# Stepwise mutation of a minibinder against an aldo/keto reductase

The target is an aldo/keto reductase from Gammaproteobacteria.

Target sequence: TAQIYGNEAEVGQAIAESGVPRDQLFLTTKIWVDNYAADKLIPSLRDSLAKLRTEYVDLLLIHWPAPGNGVELREYMTALAEAKPLGLPRQIGVSNFNIELTRQAIEVVGTGEIATNQIELSPYLQNPALTAFLQEQGIAV

Starting binder sequence: GSSPRRIVVRITVRSRRPEIRRRVRRILKKAKSAVELLLLFLRFVKEYNDRGDDDDRIYATIELEIE

Structure prediction before any mutation:
């Protein structure tokens, strides 16, 4: 694995110049707290797709579960789910959600609609209760 | 906004083959910039997959995260 810093337009340019067929790439991007509002989420995603020079991402995640005042979980999860039938992400998921937040998300979007909950796990940072819950719900970690 | 945000790109290739690991290490040493690293890595993926059949393909996973 390698991690690099850049911007979405630079990533899109590199993908285009590489000549790699799109079907050999798995692109994941995240929606940032500033764009959780129902009228901002899809426009921000379309902007990201334009910069990446692609019509879709393979996985779209909510970056953080609690943005504070402003946008409730129901609103941003509904907006996230609405992007999928538009063909913009092929799968949707969440990041850094605990059990209760994940349960609420499932209530909003439906059982089986959440592909992953991306969380930090290591030998020194484990969450067996959350991991068991996600496995029971069919959600990848 | 209109300002470029810094993003973290995580690139993953899943392979146990030593030749792939050696090529990845060479790319990491050779690249002069973040964009060149990504480009060289993706070109390697294309080159490798062009040699073979569908059974021995490698896939690039690219994860974007704003800091």
């Amino acid at each position: 694995t390698a991690q690099i810093y850049g911007n979405e337009a630079e990533v899109g340019q590199a993908i285009a110049e590489s000549g790699v067929p799109r079907d050999q790439l798995f692109l994941t991007t995240k929606i940032w707290v500033d764009n959780y509002a129902a009228d901002k989420l899809i426009p921000s995603l379309r902007d990201s797709l334009a910069k990446l020079r692609t019509e879709y991402v393979d996985l779209l995640l909510i970056h953080w579960p609690a943005p504070g005042n402003g946008v409730e979980l129901r609103e941003y999860m509904t907006a996230l789910a609405e992007a999928k039938p538009l063909g913009l992400p092929r799968q949707i998921g969440v990041s850094n959600f605990n059990i209760e937040l994940t349960r609420q998300a499932i209530e909003v979007v439906g059982t089986g609609e959440i592909a992953t909950n991306q969380i930090e796990l290591s030998p020194y940072l484990q969450n067996p209760a959350l991991t068991a819950f996600l496995q029971e719900q069919g959600i990848a970690v | 906004g209109s300002s470029p945000r810094r993003i973290v790109v995580r690139i993953t290739v899943r392979s146990r083959r030593p030749e792939i690991r050696r090529r990845v290490r060479r790319i990491l040493k050779k690249a002069k910039s973040a964009v060149e690293l990504l480009l060289l890595f993706l070109r390697f993926v294309k080159e490798y997959n062009d040699r073979g059949d569908d059974d021995d393909r490698i896939y690039a996973t690219i994860e974007l995260e704003i800091e």

All structures and binding outcomes here are computational predictions, and none has been measured.

## Step 1: Val8→Glu

With Val8→Glu, predicted binding is about the same as for the parent sequence, the best design so far. On the binder's first strand, Val8 rests against target Gln3 and Tyr5. Glutamate adds a hydrogen bond to Gln3 but gives up Tyr5, and the two effects may cancel. The parent sequence is kept.

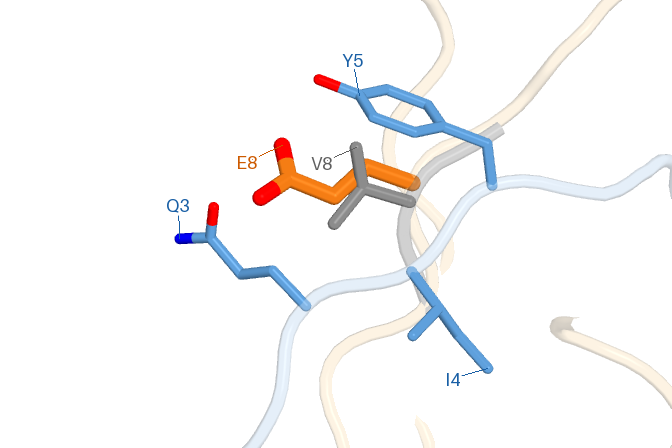
Val8→Glu beside target Gln3, Ile4 and Tyr5, with the old side chain gray, the new one orange and target residues blue. These views use one predicted model apiece and draw its polar contacts as dashes; the description keeps to bonds found in a majority of the models.

## Step 2: Arg6→His and Glu65→Ser

Arg6→His with Glu65→Ser may leave the binder about as potent as before, according to the prediction. Histidine preserves the loop's contact with target Tyr5. On the second strand, Ser65 cannot keep the salt bridge to target Lys30, but binder Glu63 takes it over, which may compensate. Contacts with target Ile4, Ser18 and Tyr5 lapse elsewhere. Neither mutation is retained.

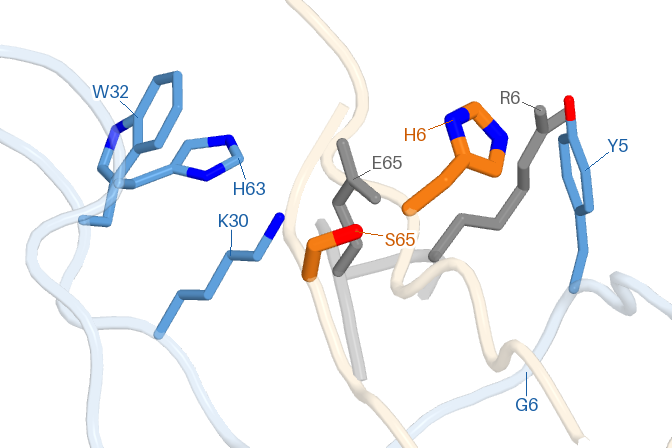
Arg6→His and Glu65→Ser with target Tyr5, Lys30 and Trp32.

## Step 3: Arg43→Lys and Tyr59→His

The computed stability of the complex changes little with Arg43→Lys and Tyr59→His. In the binder's second helix, Lys43 only grazes target Glu17 and Ser18, whereas arginine lay against Ser18. On the second strand, His59 meets target Gln24 as tyrosine did, so a smaller ring seems adequate. The parent sequence stands.

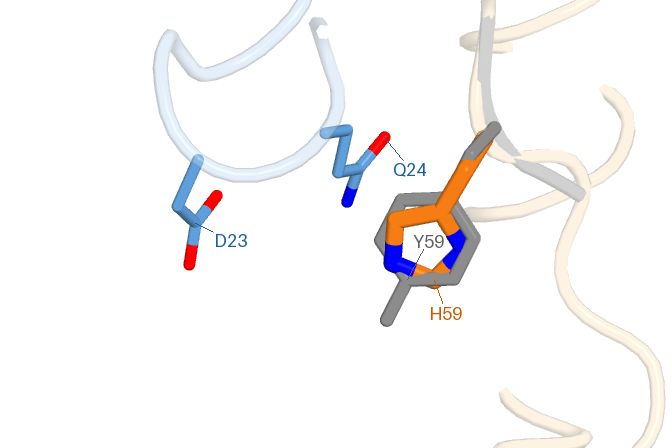
Tyr59→His near target Asp23 and Gln24.

## Step 4: Gly1→His and Ile11→Leu

It would seem that Gly1→His and Ile11→Leu leave predicted affinity roughly where it was. The binder's first residue has no lasting hold on the target in either form. Position 11 pairs with target Ala2 through a backbone hydrogen bond, which leucine supplies just as isoleucine does. Neither is carried forward.

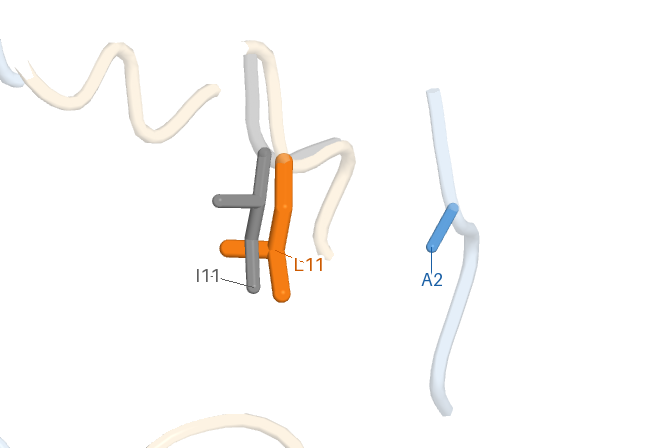
Ile11→Leu beside target Ala2.

## Step 5: Ala34→Gly and Tyr59→Leu

Ala34→Gly with Tyr59→Leu probably gives a better binder in the model. Removing the methyl group at helix position 34 nearly abolishes its contact with target Ile4. Leu59, however, extends from target Gln24 to Leu25 and Phe26, suggesting that a branched aliphatic group fits this strand better than tyrosine. This step cannot separate the two effects, and both mutations enter the parent sequence.

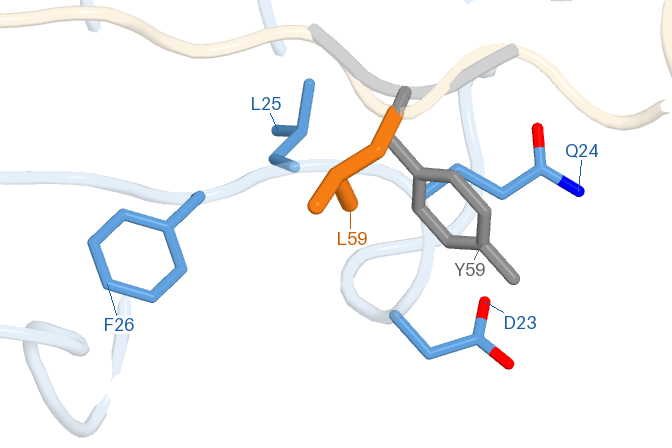
Tyr59→Leu with target Asp23, Gln24, Leu25 and Phe26.

## Step 6: Arg5→Gly and Gly34→Ala

For Arg5→Gly and Gly34→Ala, predicted binding is essentially unchanged. Loop position 5 only brushes target Gly6 and Asn7 with either residue, while Ala34 restores the contact with target Ile4. Because this reversal has no evident cost, Leu59 is the likelier source of the preceding gain, although the change at position 5 prevents a clean test. The parent sequence is kept.

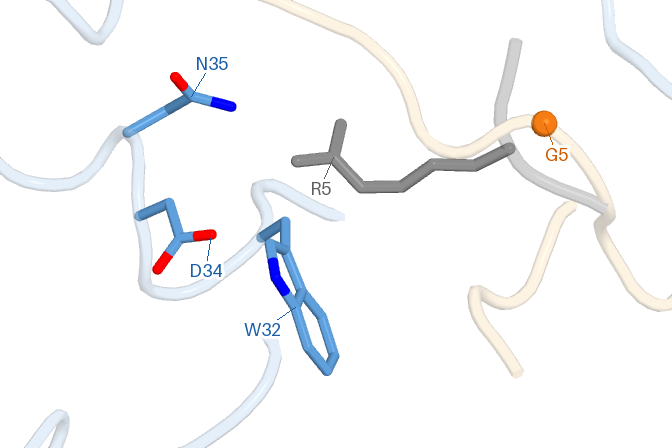
Arg5→Gly with target Trp32, Asp34 and Asn35.

## Step 7: Thr12→Tyr and Ala60→Phe

Thr12→Tyr and Ala60→Phe are predicted to make the binder less potent. Tyr12, on the first strand, meets target Thr1 as threonine did. Phe60, on the second, keeps the backbone hydrogen bonds to target Gln24 and Phe26 and reaches Leu25, which binder Leu59 no longer touches. The ring may be crowding its neighbor, but Tyr12 could also contribute. Both are discarded.

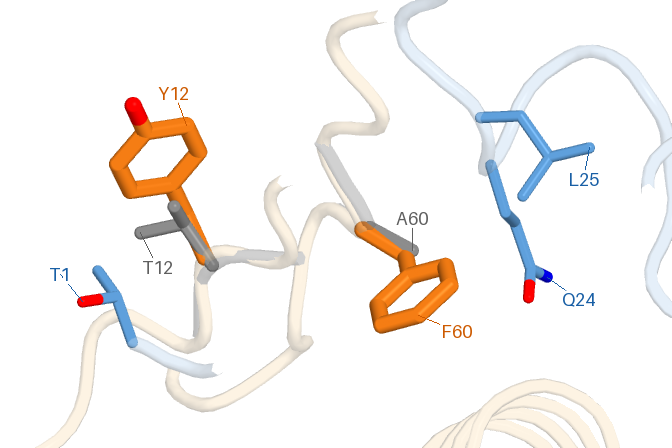
Thr12→Tyr and Ala60→Phe with target Thr1, Gln24 and Leu25.

## Step 8: Arg6→Ala and Leu42→Ile

Arg6→Ala with Leu42→Ile strongly destabilizes the modelled complex. No reliable binding arrangement emerges, so only the former contacts offer clues. Arg6 lies against target Tyr5, and Leu42 projects from the helix onto target Ile15, Ser18 and Val20. Alanine removes most of one side chain, and isoleucine's branching near the backbone may misfit the other's largely nonpolar site. Either could be responsible, and neither is kept.

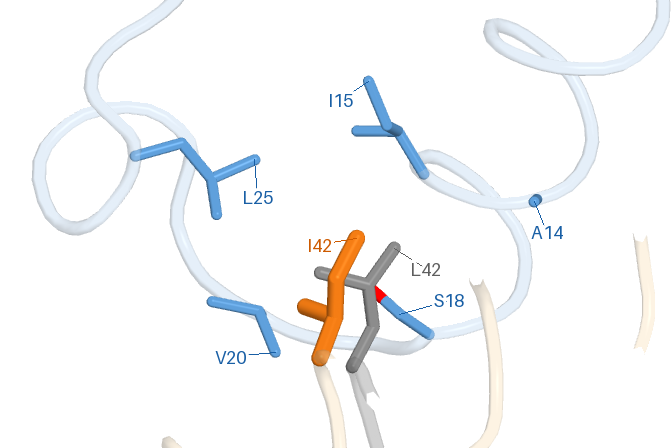
Leu42→Ile with target Ala14, Ile15, Ser18, Val20 and Leu25.

## Step 9: Leu39→Tyr and Ala60→Trp

Leu39→Tyr and Ala60→Trp appear to leave predicted affinity much lower, and the binder cannot be placed with confidence. In the parent sequence, Leu39 lies along the target helix at Ala14, Glu17 and Ser18, while Ala60 pairs with the target strand. Large rings might obstruct either surface, and this is the second unfavorable variant with an aromatic residue at position 60. Both mutations are dropped.

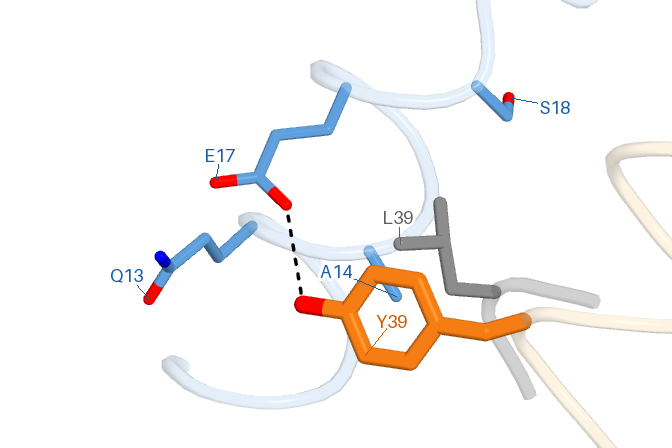
Leu39→Tyr with target Gln13, Ala14, Glu17 and Ser18.

## Step 10: Arg5→Ile and Glu65→Tyr

Arg5→Ile with Glu65→Tyr is probably a neutral change in computed binding. Ile5 makes no persistent contact. Tyr65 trades the salt bridge with target Lys30 for a hydrogen bond to Gln3 while staying against Lys30 and His63. Binder Leu64 gains a backbone hydrogen bond to Lys30, but contacts with target Ile4, Glu8 and Glu17 are lost, perhaps balancing the gains. The parent sequence stands.

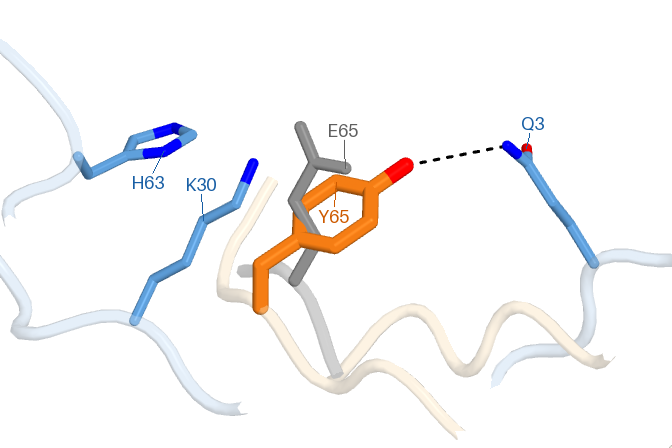
Glu65→Tyr with target Gln3, Lys30 and His63.

## Step 11: Arg10→Leu and Glu63→Phe

With Arg10→Leu and Glu63→Phe, predicted binding holds about level. On the first strand, Leu10 settles against target Thr1, whereas arginine only skimmed Ala2 and Gln3. On the second, Phe63 still covers target Thr28 but cannot hydrogen-bond to Gln118, so that bond seems dispensable here. Neither mutation is adopted.

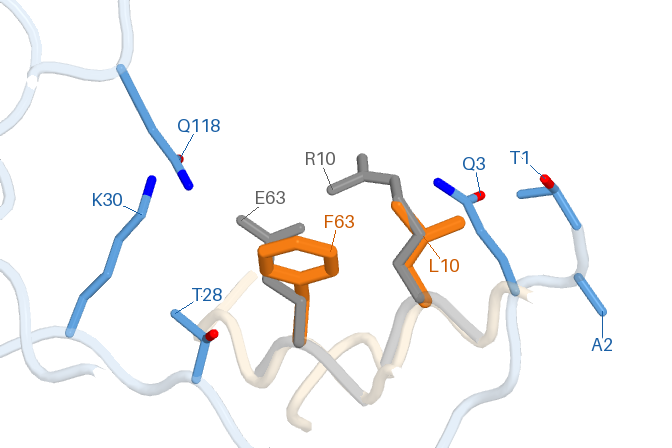
Arg10→Leu and Glu63→Phe with target Thr1, Gln3, Thr28 and Gln118.

## Step 12: Leu42→Val and Glu65→Pro

Leu42→Val and Glu65→Pro may make the binder less potent, as the prediction worsens and yields no dependable placement. Valine is shorter than leucine and, like isoleucine, branches near the backbone, so it may fit poorly against target Ile15, Ser18 and Val20. Proline removes the salt bridge to target Lys30 and, lacking an amide hydrogen, could distort the binder's strand. The causes are not separable, and both are discarded.

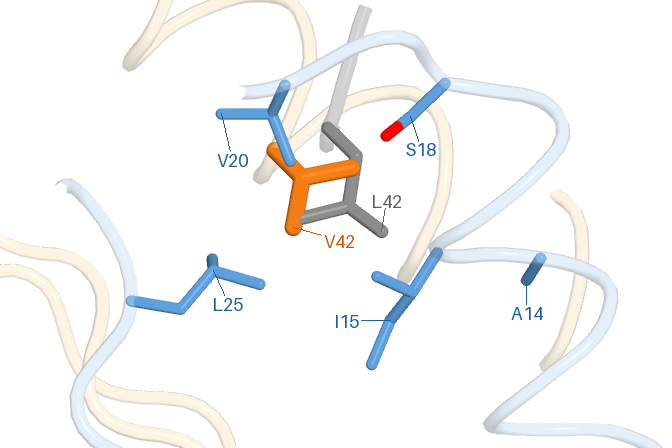
Leu42→Val with target Ala14, Ile15, Ser18, Val20 and Leu25.

## Step 13: Val8→Glu and Ala60→Gly

Val8→Glu with Ala60→Gly greatly stabilizes the predicted complex. Glu8 hydrogen-bonds to target Gln3 and this time keeps Tyr5, while Gly60 retains the backbone bonds to target Gln24 and Phe26. Binder Ile11 and Leu37 now reach target Ala2, and Leu42 reaches Ala14, although binder Val35 and Leu39 lose contacts along the target helix.

Glu8 alone was neutral in an earlier parent sequence, which points to Gly60 or to the combination. Removing the methyl group may let the binder settle more closely, consistent with the results for aromatic residues here. Both mutations are carried forward.

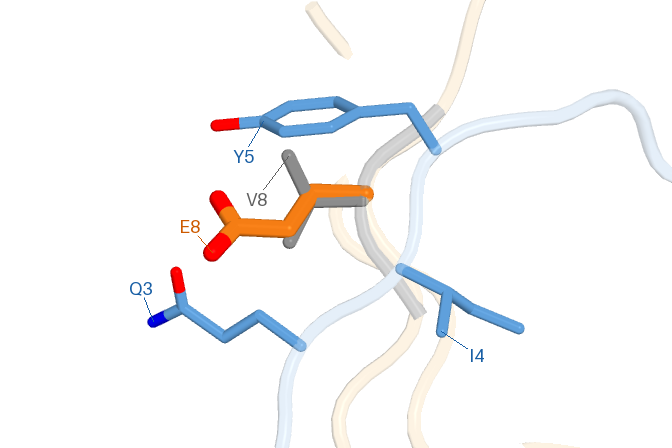
Val8→Glu beside target Gln3, Ile4 and Tyr5.

## Step 14: Leu37→Met

It appears that Leu37→Met raises predicted affinity. Both side chains extend from the binder's second helix to target Ala2 and Ile4, so the contacts alone do not explain the gain. Flexible, unbranched methionine may conform better to this small nonpolar patch. Met37 joins the parent sequence.

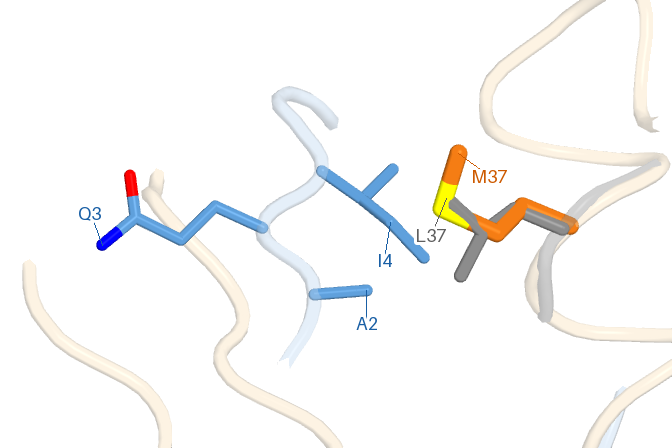
Leu37→Met with target Ala2, Gln3 and Ile4.

## Step 15: Thr12→Ile and Ile62→Met

Thr12→Ile with Ile62→Met probably gives a far worse binder in the model. Ile12 sits more closely against target Thr1. Met62 keeps the backbone bonds to target Phe26 and Thr28 and the contacts with Ile15 and Leu27, and adds Leu25. Meanwhile, binder Leu42 loses Leu25 and Ile11 loses its close fit with target Ala2. Methionine may disturb the nonpolar core, and it favors strands less than isoleucine, but these modest shifts do not fully explain the drop. Neither mutation is kept.

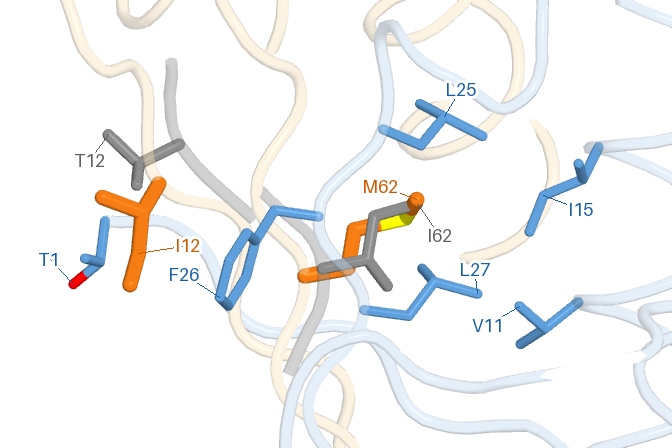
Thr12→Ile and Ile62→Met with target Thr1, Ile15, Leu25 and Leu27.

## Step 16: Glu65→Ser and Ile66→Gln

For Glu65→Ser and Ile66→Gln, predicted binding improves. Ser65 stays against target Lys30 but gives up the salt bridge and the contact with target His63. In the terminal loop, Gln66 lies against target Trp32 as isoleucine did, and binder Leu64 newly reaches target Glu8. Polar residues may suit this edge of the interface, although neither mutation is isolated and Ser65 was part of a neutral pair earlier. Both are retained.

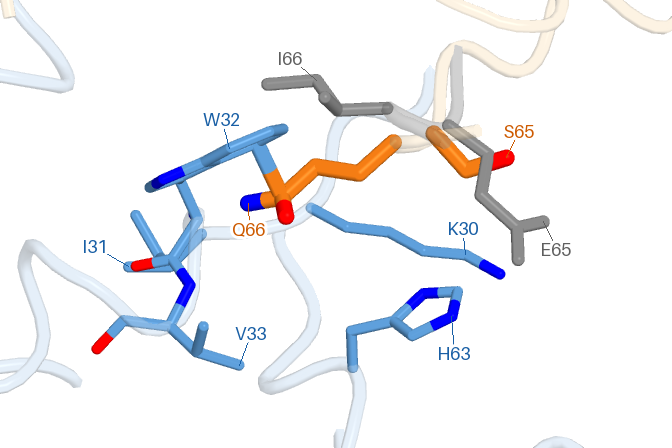
Glu65→Ser and Ile66→Gln with target Lys30, Trp32 and His63.

## Resulting design

The best design overall carries Val8→Glu, Ala34→Gly, Leu37→Met, Tyr59→Leu, Ala60→Gly, Glu65→Ser and Ile66→Gln. It is predicted to bind far better than the starting design, with a confidently modelled interface.

Final binder sequence: GSSPRRIEVRITVRSRRPEIRRRVRRILKKAKSGVEMLLLFLRFVKEYNDRGDDDDRILGTIELSQE

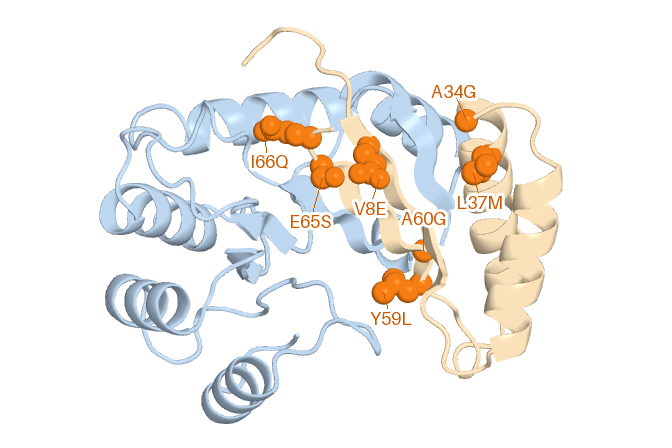
The final complex, with the target pale blue, the binder pale orange and side chains that differ from the start as orange spheres.

## What the target wants from a binder

The predictions favor two binder strands that pair with the target backbone. Binder positions 7, 9 and 11 hydrogen-bond to target Gly6, Ile4 and Ala2, while positions 60, 62 and 64 pair along target Gln24, Phe26 and Thr28.

Aliphatic side chains complete the interface. Methionine is favored at binder position 37, by target Ile4, and the best design keeps Leu38, Leu42 and Ile62 against the target's Val11, Ala14, Ile15, Leu25 and Leu27. Leucine at binder position 59 and glycine at 60 accompany predicted gains. Polar residues fit at the margins, with binder Glu8 bonding to target Gln3, Glu63 bridging to Lys30, and Ser65 and Gln66 beside Lys30 and Trp32. Position 65 need not be charged.

The predictions argue most consistently against aromatic residues at binder position 60 and isoleucine or valine at 42. Ala6, Tyr12, Ile12, Tyr39, Met62 and Pro65 also warrant caution. Each of these unfavorable substitutions was tested with a second mutation, so its individual cost remains an inference.